# Designing a minibinder for TIP41-like protein

This site on TIP41-like protein poses a problem of mixed chemistry. Acidic side chains, a lysine, histidines and hydrophobic groups share one surface, and a binder has to meet them all while repaying the cost of displacing their water.

Target sequence: MHPGFQSSRRDFTFGPWRLSAARTHIMKSARVERLAEELHMPSLPEMMFGDNILRIVHDYGFGIEFNATDALKCVNNYQGMIKVACAEEWQESRTEAEHTKEVVKPYDWTYTTDYKGTLLGDAVKLKVVPTTDHIDTEKLKAREQIMFFEEVLLFEDELHDHGVSSLSVKIRVMPSSFFVLLRFFLRVDGVLIRMNDTRLYHEADKSYMIREYTSRESKVSSLKHVPPSLFTEPNEISQYLPVKETVCEKLEFPAKVDPEPTPSPETTCMESKSV

Starting binder, a helical protein of 94 residues: GRFTPAEREILRELRFRSMELAADIEEGELSRANFEAFARDAIGKLEILEANHGLPAFRRIAEQMERALSGDLEEIYAALISAAEEIKHLLRHN

Folding the sequences together gives this model.
Amino acid sequence: MHPGFQSSRRDFTFGPWRLSAARTHIMKSARVERLAEELHMPSLPEMMFGDNILRIVHDYGFGIEFNATDALKCVNNYQGMIKVACAEEWQESRTEAEHTKEVVKPYDWTYTTDYKGTLLGDAVKLKVVPTTDHIDTEKLKAREQIMFFEEVLLFEDELHDHGVSSLSVKIRVMPSSFFVLLRFFLRVDGVLIRMNDTRLYHEADKSYMIREYTSRESKVSSLKHVPPSLFTEPNEISQYLPVKETVCEKLEFPAKVDPEPTPSPETTCMESKSV
Amino acid sequence: GRFTPAEREILRELRFRSMELAADIEEGELSRANFEAFARDAIGKLEILEANHGLPAFRRIAEQMERALSGDLEEIYAALISAAEEIKHLLRHN
């Protein structure tokens, strides 16, 4: 391992939270083949960053992590995924493509996933509770100092030259909060654009995080009024994609036998016995 | 202009091999002979693609690979990563 190349690990401390972003090379073919067998998948994404991680861990050991392997475990539990490979419009546009001749079984080769992160910890974990609360977008638009920013690619596939499927996660830290965007983006040329976003937001004075999952999707035939150049720009195309599903949750910090500490302007110790 | 399916396959292979050799460097496993063989093959293919399409990126990538043939590991690594990123952009826009 040679320090100073593009592999990197960046850490940041946010109160009781340790935030870690690790980026390294793609998985080599032998590891990819073994993992595909373990996951019972015919193949994995072409660019598999199996050792890339964004990790958010509390001093007490609970937290959340984002990684490619767990995201792939969520493939094939998505309704309608077989339709992409067998879509009449796609097959008509690709009649000479050899791999369309063999698409007869349910298999989601688009790698569509509704992965929302991996909860960390054993006996002490974040508790997932449904909520009607939403992330306050005005706080996200505020011009605040960025204390830490990292973006981590988890996987990418070119869909046998018929589009793109990608999963990435980024974090930005402001003085009193942090925000995470986990984005799955799919473009099947001439057929479909899909975007599954998980947003995670934490404010230092709260004992929870808000997690918002939004799935957006449109057939390309319904986007004729949209400039084709936007089909490669996830941030630009998202406004044209109808929302198909939204799930809002609180990730509540585990209860402890001790009462929650009273905040002090001069201290941020969550385990302080100052009460 | 659009790339043919054959040209796209060449570009995908060049991108994947560039990333895999970069991974070899990060693990301390790069054979310089293997890099040189890849680089010479890539340069030849990129020259043909540049002649067919006239895109300056093909010449840029080929020149970076050429310089890296006499470079150290950091120069080789930078050339491989830059090539992979430029090829990704080319595939996305053509």

The binder's first helix makes most of the contacts, with help from its fourth. Every structure and verdict on binding here comes from prediction, and none has been measured. Each mutant is compared with the parent sequence, meaning the best design so far, and its substitutions are carried forward only if it ranks better.

1. Q: What does R15Y do in the binder's first helix?

A: The mutant ranks worse. R15 lies against the target's M47 and forms salt bridges with its E156 and E158. Tyrosine cannot supply that positive charge, a plausible cause, but the mutant has no reliable predicted placement from which to read new contacts.

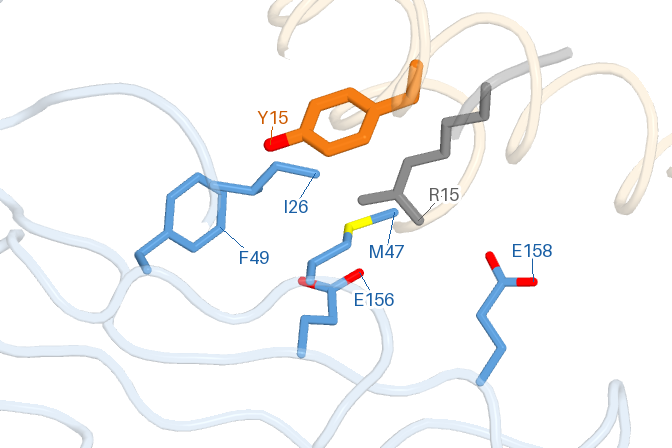
R15Y, with the old side chain in gray, the new one in orange, and target residues including M47, E156 and E158 in blue. The close-ups each come from a single predicted structure, whose polar contacts are dashed; a bond that most other predictions lack is treated as absent in the text.

2. Q: How do A23E and E26I fare, farther along that helix?

A: Together they come out behind in the prediction. Both original residues touch the target's H25, and binder E26 also hydrogen-bonds to target S7. Glutamate may crowd the alanine's space, and isoleucine's side chain cannot make that bond. With the mutant's position uncertain, neither explanation can be singled out.

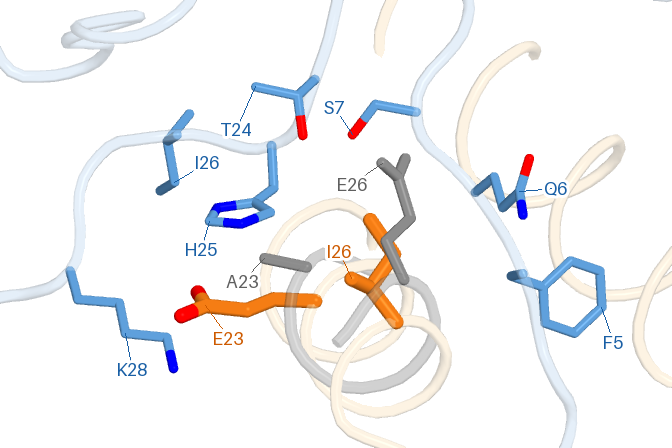
A23E and E26I, shown with target residues including S7, H25 and K28.

3. Q: What about P5Y in the first helix with A33E in the second?

A: This pair ranks better, and both substitutions enter the parent sequence. Neither position holds a steady contact with the target before or after. Elsewhere, binder E20 gains contact with target K28 and a hydrogen bond to the backbone of target S29, while binder R12 and R15 lose some contact with the acidic residues. The effect may be indirect, and the contacts do not reveal which substitution matters.

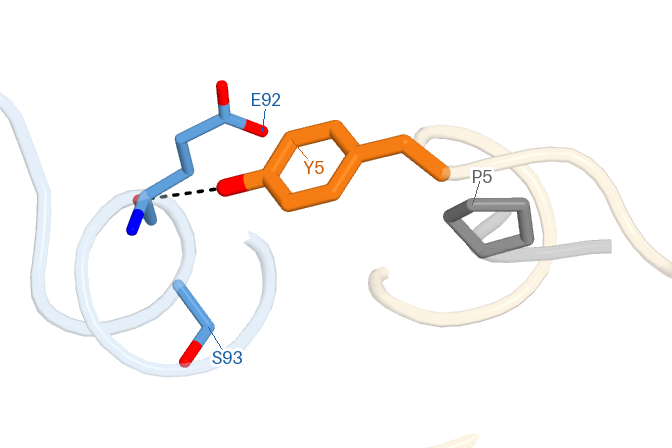
P5Y, shown with target residues E92 and S93.

4. Q: What happens when R8F accompanies R15Y?

A: The mutant ranks far worse. In the parent sequence, R8 pairs with the target's D161 and R15 rests on its M47. The mutant cannot be placed with confidence. Removing two positive charges beside an acidic surface may be responsible, although R8F is never tested alone.

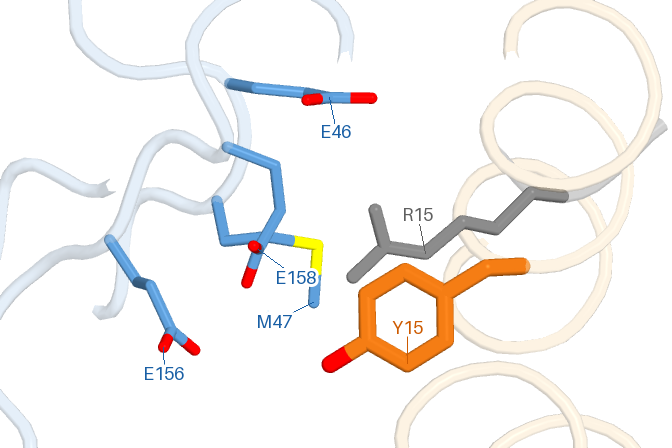
R15Y, shown with target residues E46, M47, E156 and E158.

5. Q: How does the binder respond to A23G?

A: It comes out far behind in the prediction. The methyl group of A23 sits against the target's H25. Glycine removes that group and tends to loosen helices, so either effect could explain why no dependable complex emerges.

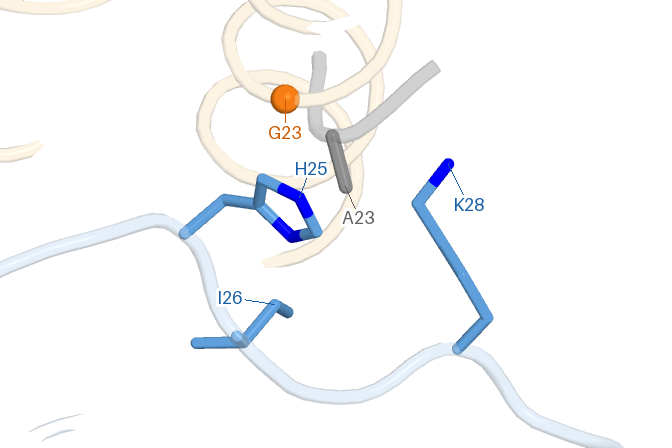
A23G, shown with target residues H25, I26 and K28.

6. Q: What follows from reversing a charge with E26K?

A: The result ranks worse. Lysine still touches the target's H25, but the hydrogen bond to its S7 disappears. The binder also shifts, and its Y77 loses a hydrogen bond to the backbone of target Q6. The position seems to suit a hydrogen-bond acceptor, which neither lysine nor the earlier isoleucine provides.

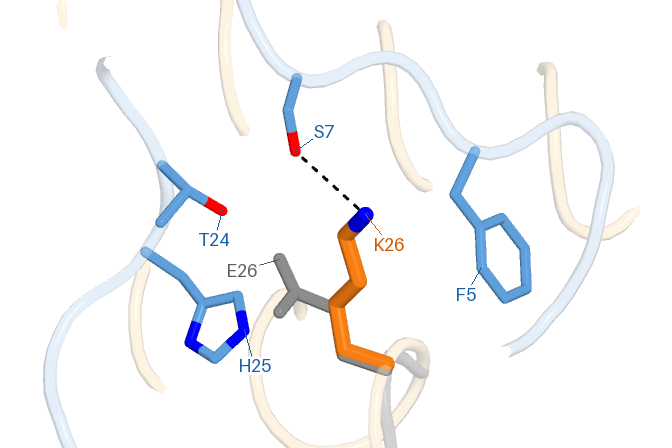
E26K, with the old binder overlaid on the new pose, beside target residues F5, S7, T24 and H25.

7. Q: Where do A23D and D24E leave the design?

A: Far behind the parent sequence in the prediction. Beforehand, binder A23 meets target H25 and binder D24 forms a salt bridge with target K28. Afterward, the arrangement is too uncertain to interpret. D24E preserves charge, and every mutant altering A23 does poorly, which casts suspicion on A23D without isolating it.

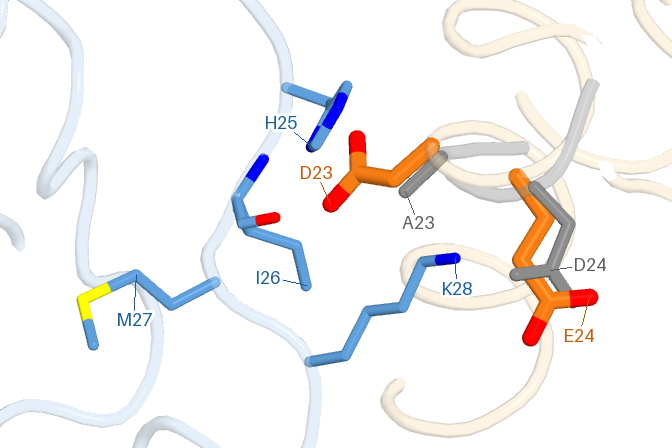
A23D and D24E, overlaid on the earlier design's pose, with target residues H25, I26, M27 and K28.

8. Q: What does a large aromatic group do in E9W?

A: This mutant ranks worse. E9 only grazes the target's H160, and tryptophan finds no lasting partner. Binder E20 also loses its contact with target K28, but the local contacts offer little explanation.

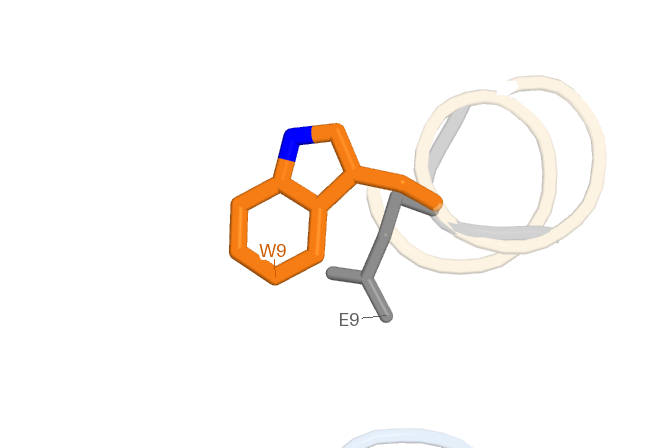
E9W, with the old binder overlaid on the new pose and no target residue near enough to draw.

9. Q: And an aromatic group one position earlier, with R8Y?

A: The mutant comes out far ahead in the prediction and becomes the parent sequence. Arginine's salt bridge to target D161 gives way to a tyrosine that lies against the target's H160 and D161 and hydrogen-bonds to the H160 backbone. Binder R12, K88 and L91 also gain contacts with target E46, E156 and E158, respectively. A ring tipped with a hydroxyl may fit this loop better than a flexible charged chain, offering both a broad surface and a directed bond.

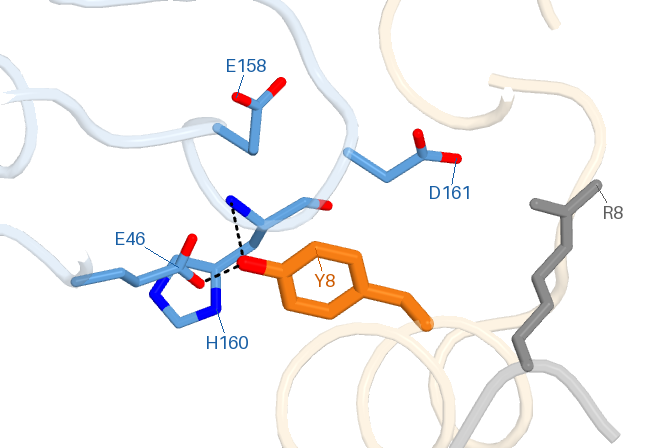
R8Y, shown with target residues E46, E158, H160 and D161.

10. Q: What is the effect of K88D in the fourth helix?

A: It ranks far worse. K88 forms a salt bridge with the target's E156, whereas aspartate puts a negative charge near both E156 and E158. The binder shifts, bringing D88 against target F5, while its Y8 and F16 lose packing with target H160 and M47. Charge repulsion is the likely cause.

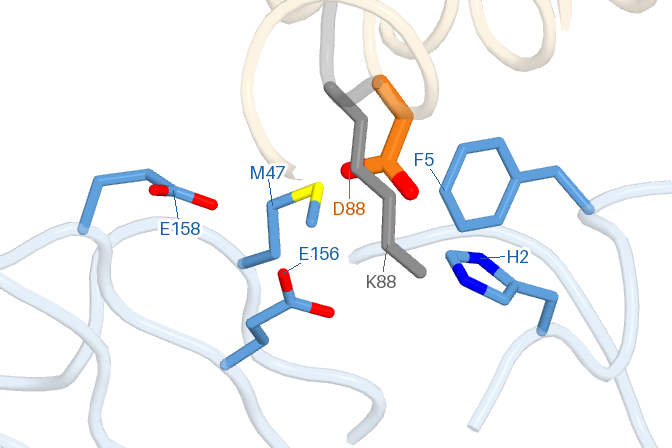
K88D, shown with target residues including F5, E156 and E158.

11. Q: How does E27L in the first helix fare with I48T in the second?

A: The ranking is about level, so neither is kept. Leucine preserves E27's contact with the target's H25 but gives up the hydrogen bond to it and the salt bridge to target K28. Binder position 48 has no steady contact either way. Those polar bonds may be dispensable, or a new salt bridge from binder R12 to target E46 may compensate.

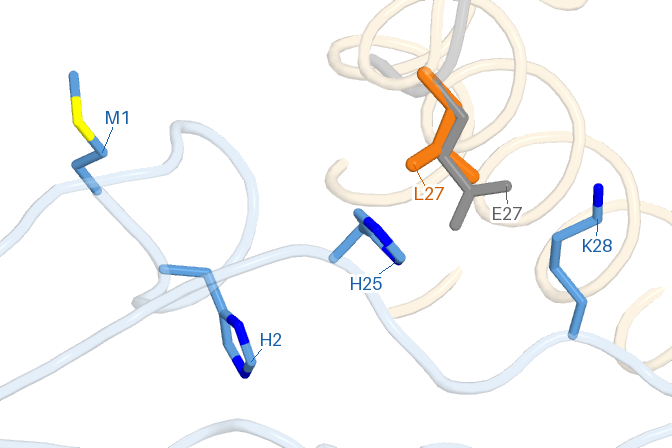
E27L, shown with target residues M1, H2, H25 and K28.

12. Q: What comes of G1R at the binder's N terminus plus D24Y?

A: The prediction puts this mutant far behind. Position 1 engages the target in neither form. Tyrosine at 24 still touches target K28 but cannot reproduce aspartate's salt bridge. That loss is the more visible explanation, though G1R may contribute.

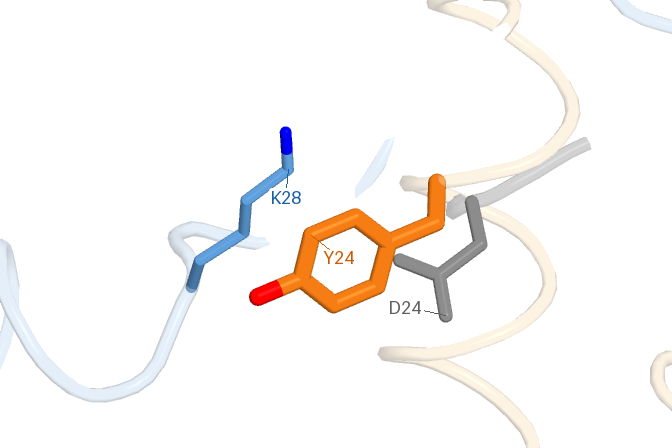
D24Y, shown with target residue K28.

13. Q: What does adding a hydroxyl with A83S do in the fourth helix?

A: The mutant ranks about the same, and the parent sequence stays. Neither alanine nor serine makes sustained contact with the target, which fits a neutral result. Binder R12 gains a salt bridge to target E46, as it does in the previous two mutants, without evident benefit.

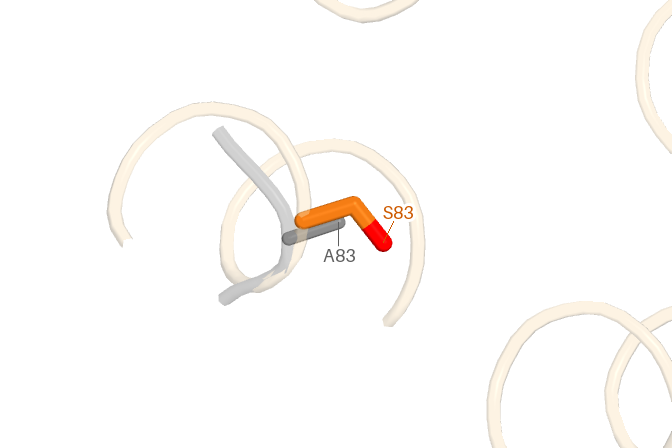
A83S, with no target residue near enough to draw.

14. Q: What if Y5P and Y8R restore two starting residues?

A: The design ranks far worse. R8 recovers its salt bridge with target D161 but lacks tyrosine's contacts with target H160. The binder shifts, its position 5 goes from brushing H160 to touching target T100, and its E20 loses contacts with target K28 and S29. This agrees with the value of Y8 seen earlier, while leaving the role of Y5 unresolved.

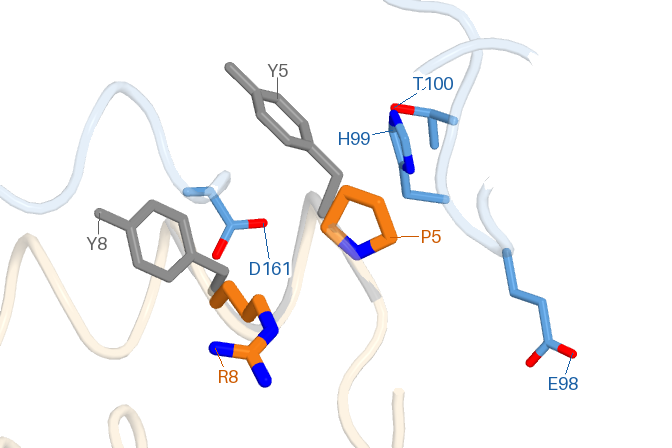
Y5P and Y8R, with the old binder overlaid on the new pose, beside target residues E98, H99, T100 and D161.

15. Q: How do R12V and F16L fare in the middle of the first helix?

A: They come out far behind in the prediction. R12 rests against the target's E46, which valine hardly reaches. F16 spans the target's I26, S29 and M47, while leucine retains only M47. Both smaller side chains cover less of the target, so either or both could account for the drop.

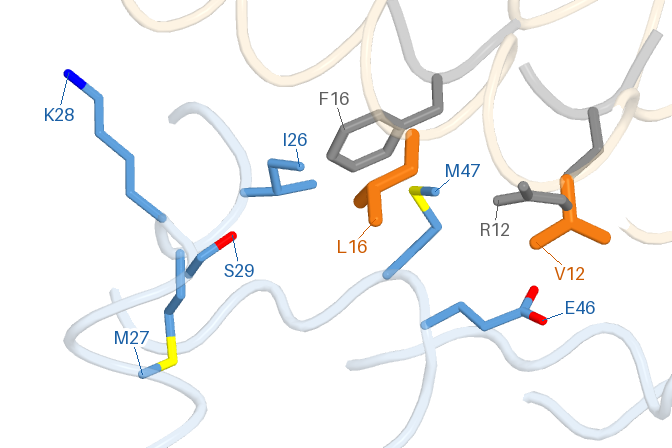
R12V and F16L, shown with target residues including I26, S29, E46 and M47.

The best design carries P5Y, R8Y and A33E. It ranks far better than the start and has a confidently predicted interface.

Final sequence: GRFTYAEYEILRELRFRSMELAADIEEGELSRENFEAFARDAIGKLEILEANHGLPAFRRIAEQMERALSGDLEEIYAALISAAEEIKHLLRHN

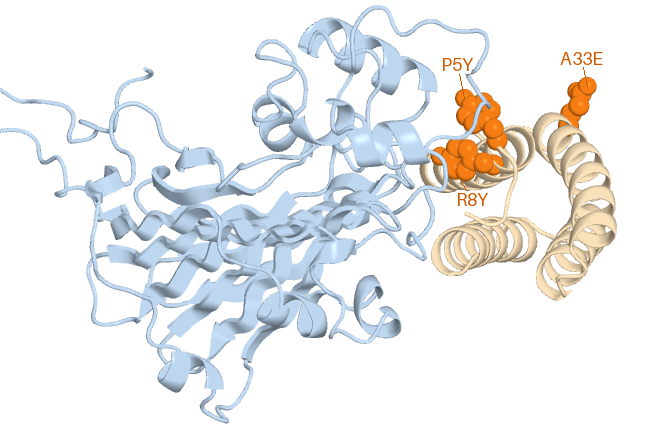
The final complex, with the target in pale blue, the binder in pale orange, and side chains changed from the start as orange spheres.

The predictions favor a first helix whose chemistry changes along its length. The clearest gain is tyrosine at binder position 8, against the target's H160 and D161. Next come long or bulky side chains: binder R12, R15, F16 and M19 together cover target E46, M47 and I26. Alanine suits position 23 beside target H25, and glutamate suits position 26 facing target S7. Binder D24 appears useful opposite target K28, while binder E27 looks more negotiable.

Facing the target's E156 and E158, the predictions favor positive charge, supplied by binder R15, K88 and the untested R92. They disfavor placing an acid there, replacing A23, or shrinking R12 and F16 together. Aromatic rings are no general remedy: the one with a clear predicted benefit combines close packing with a hydrogen bond to the target's backbone.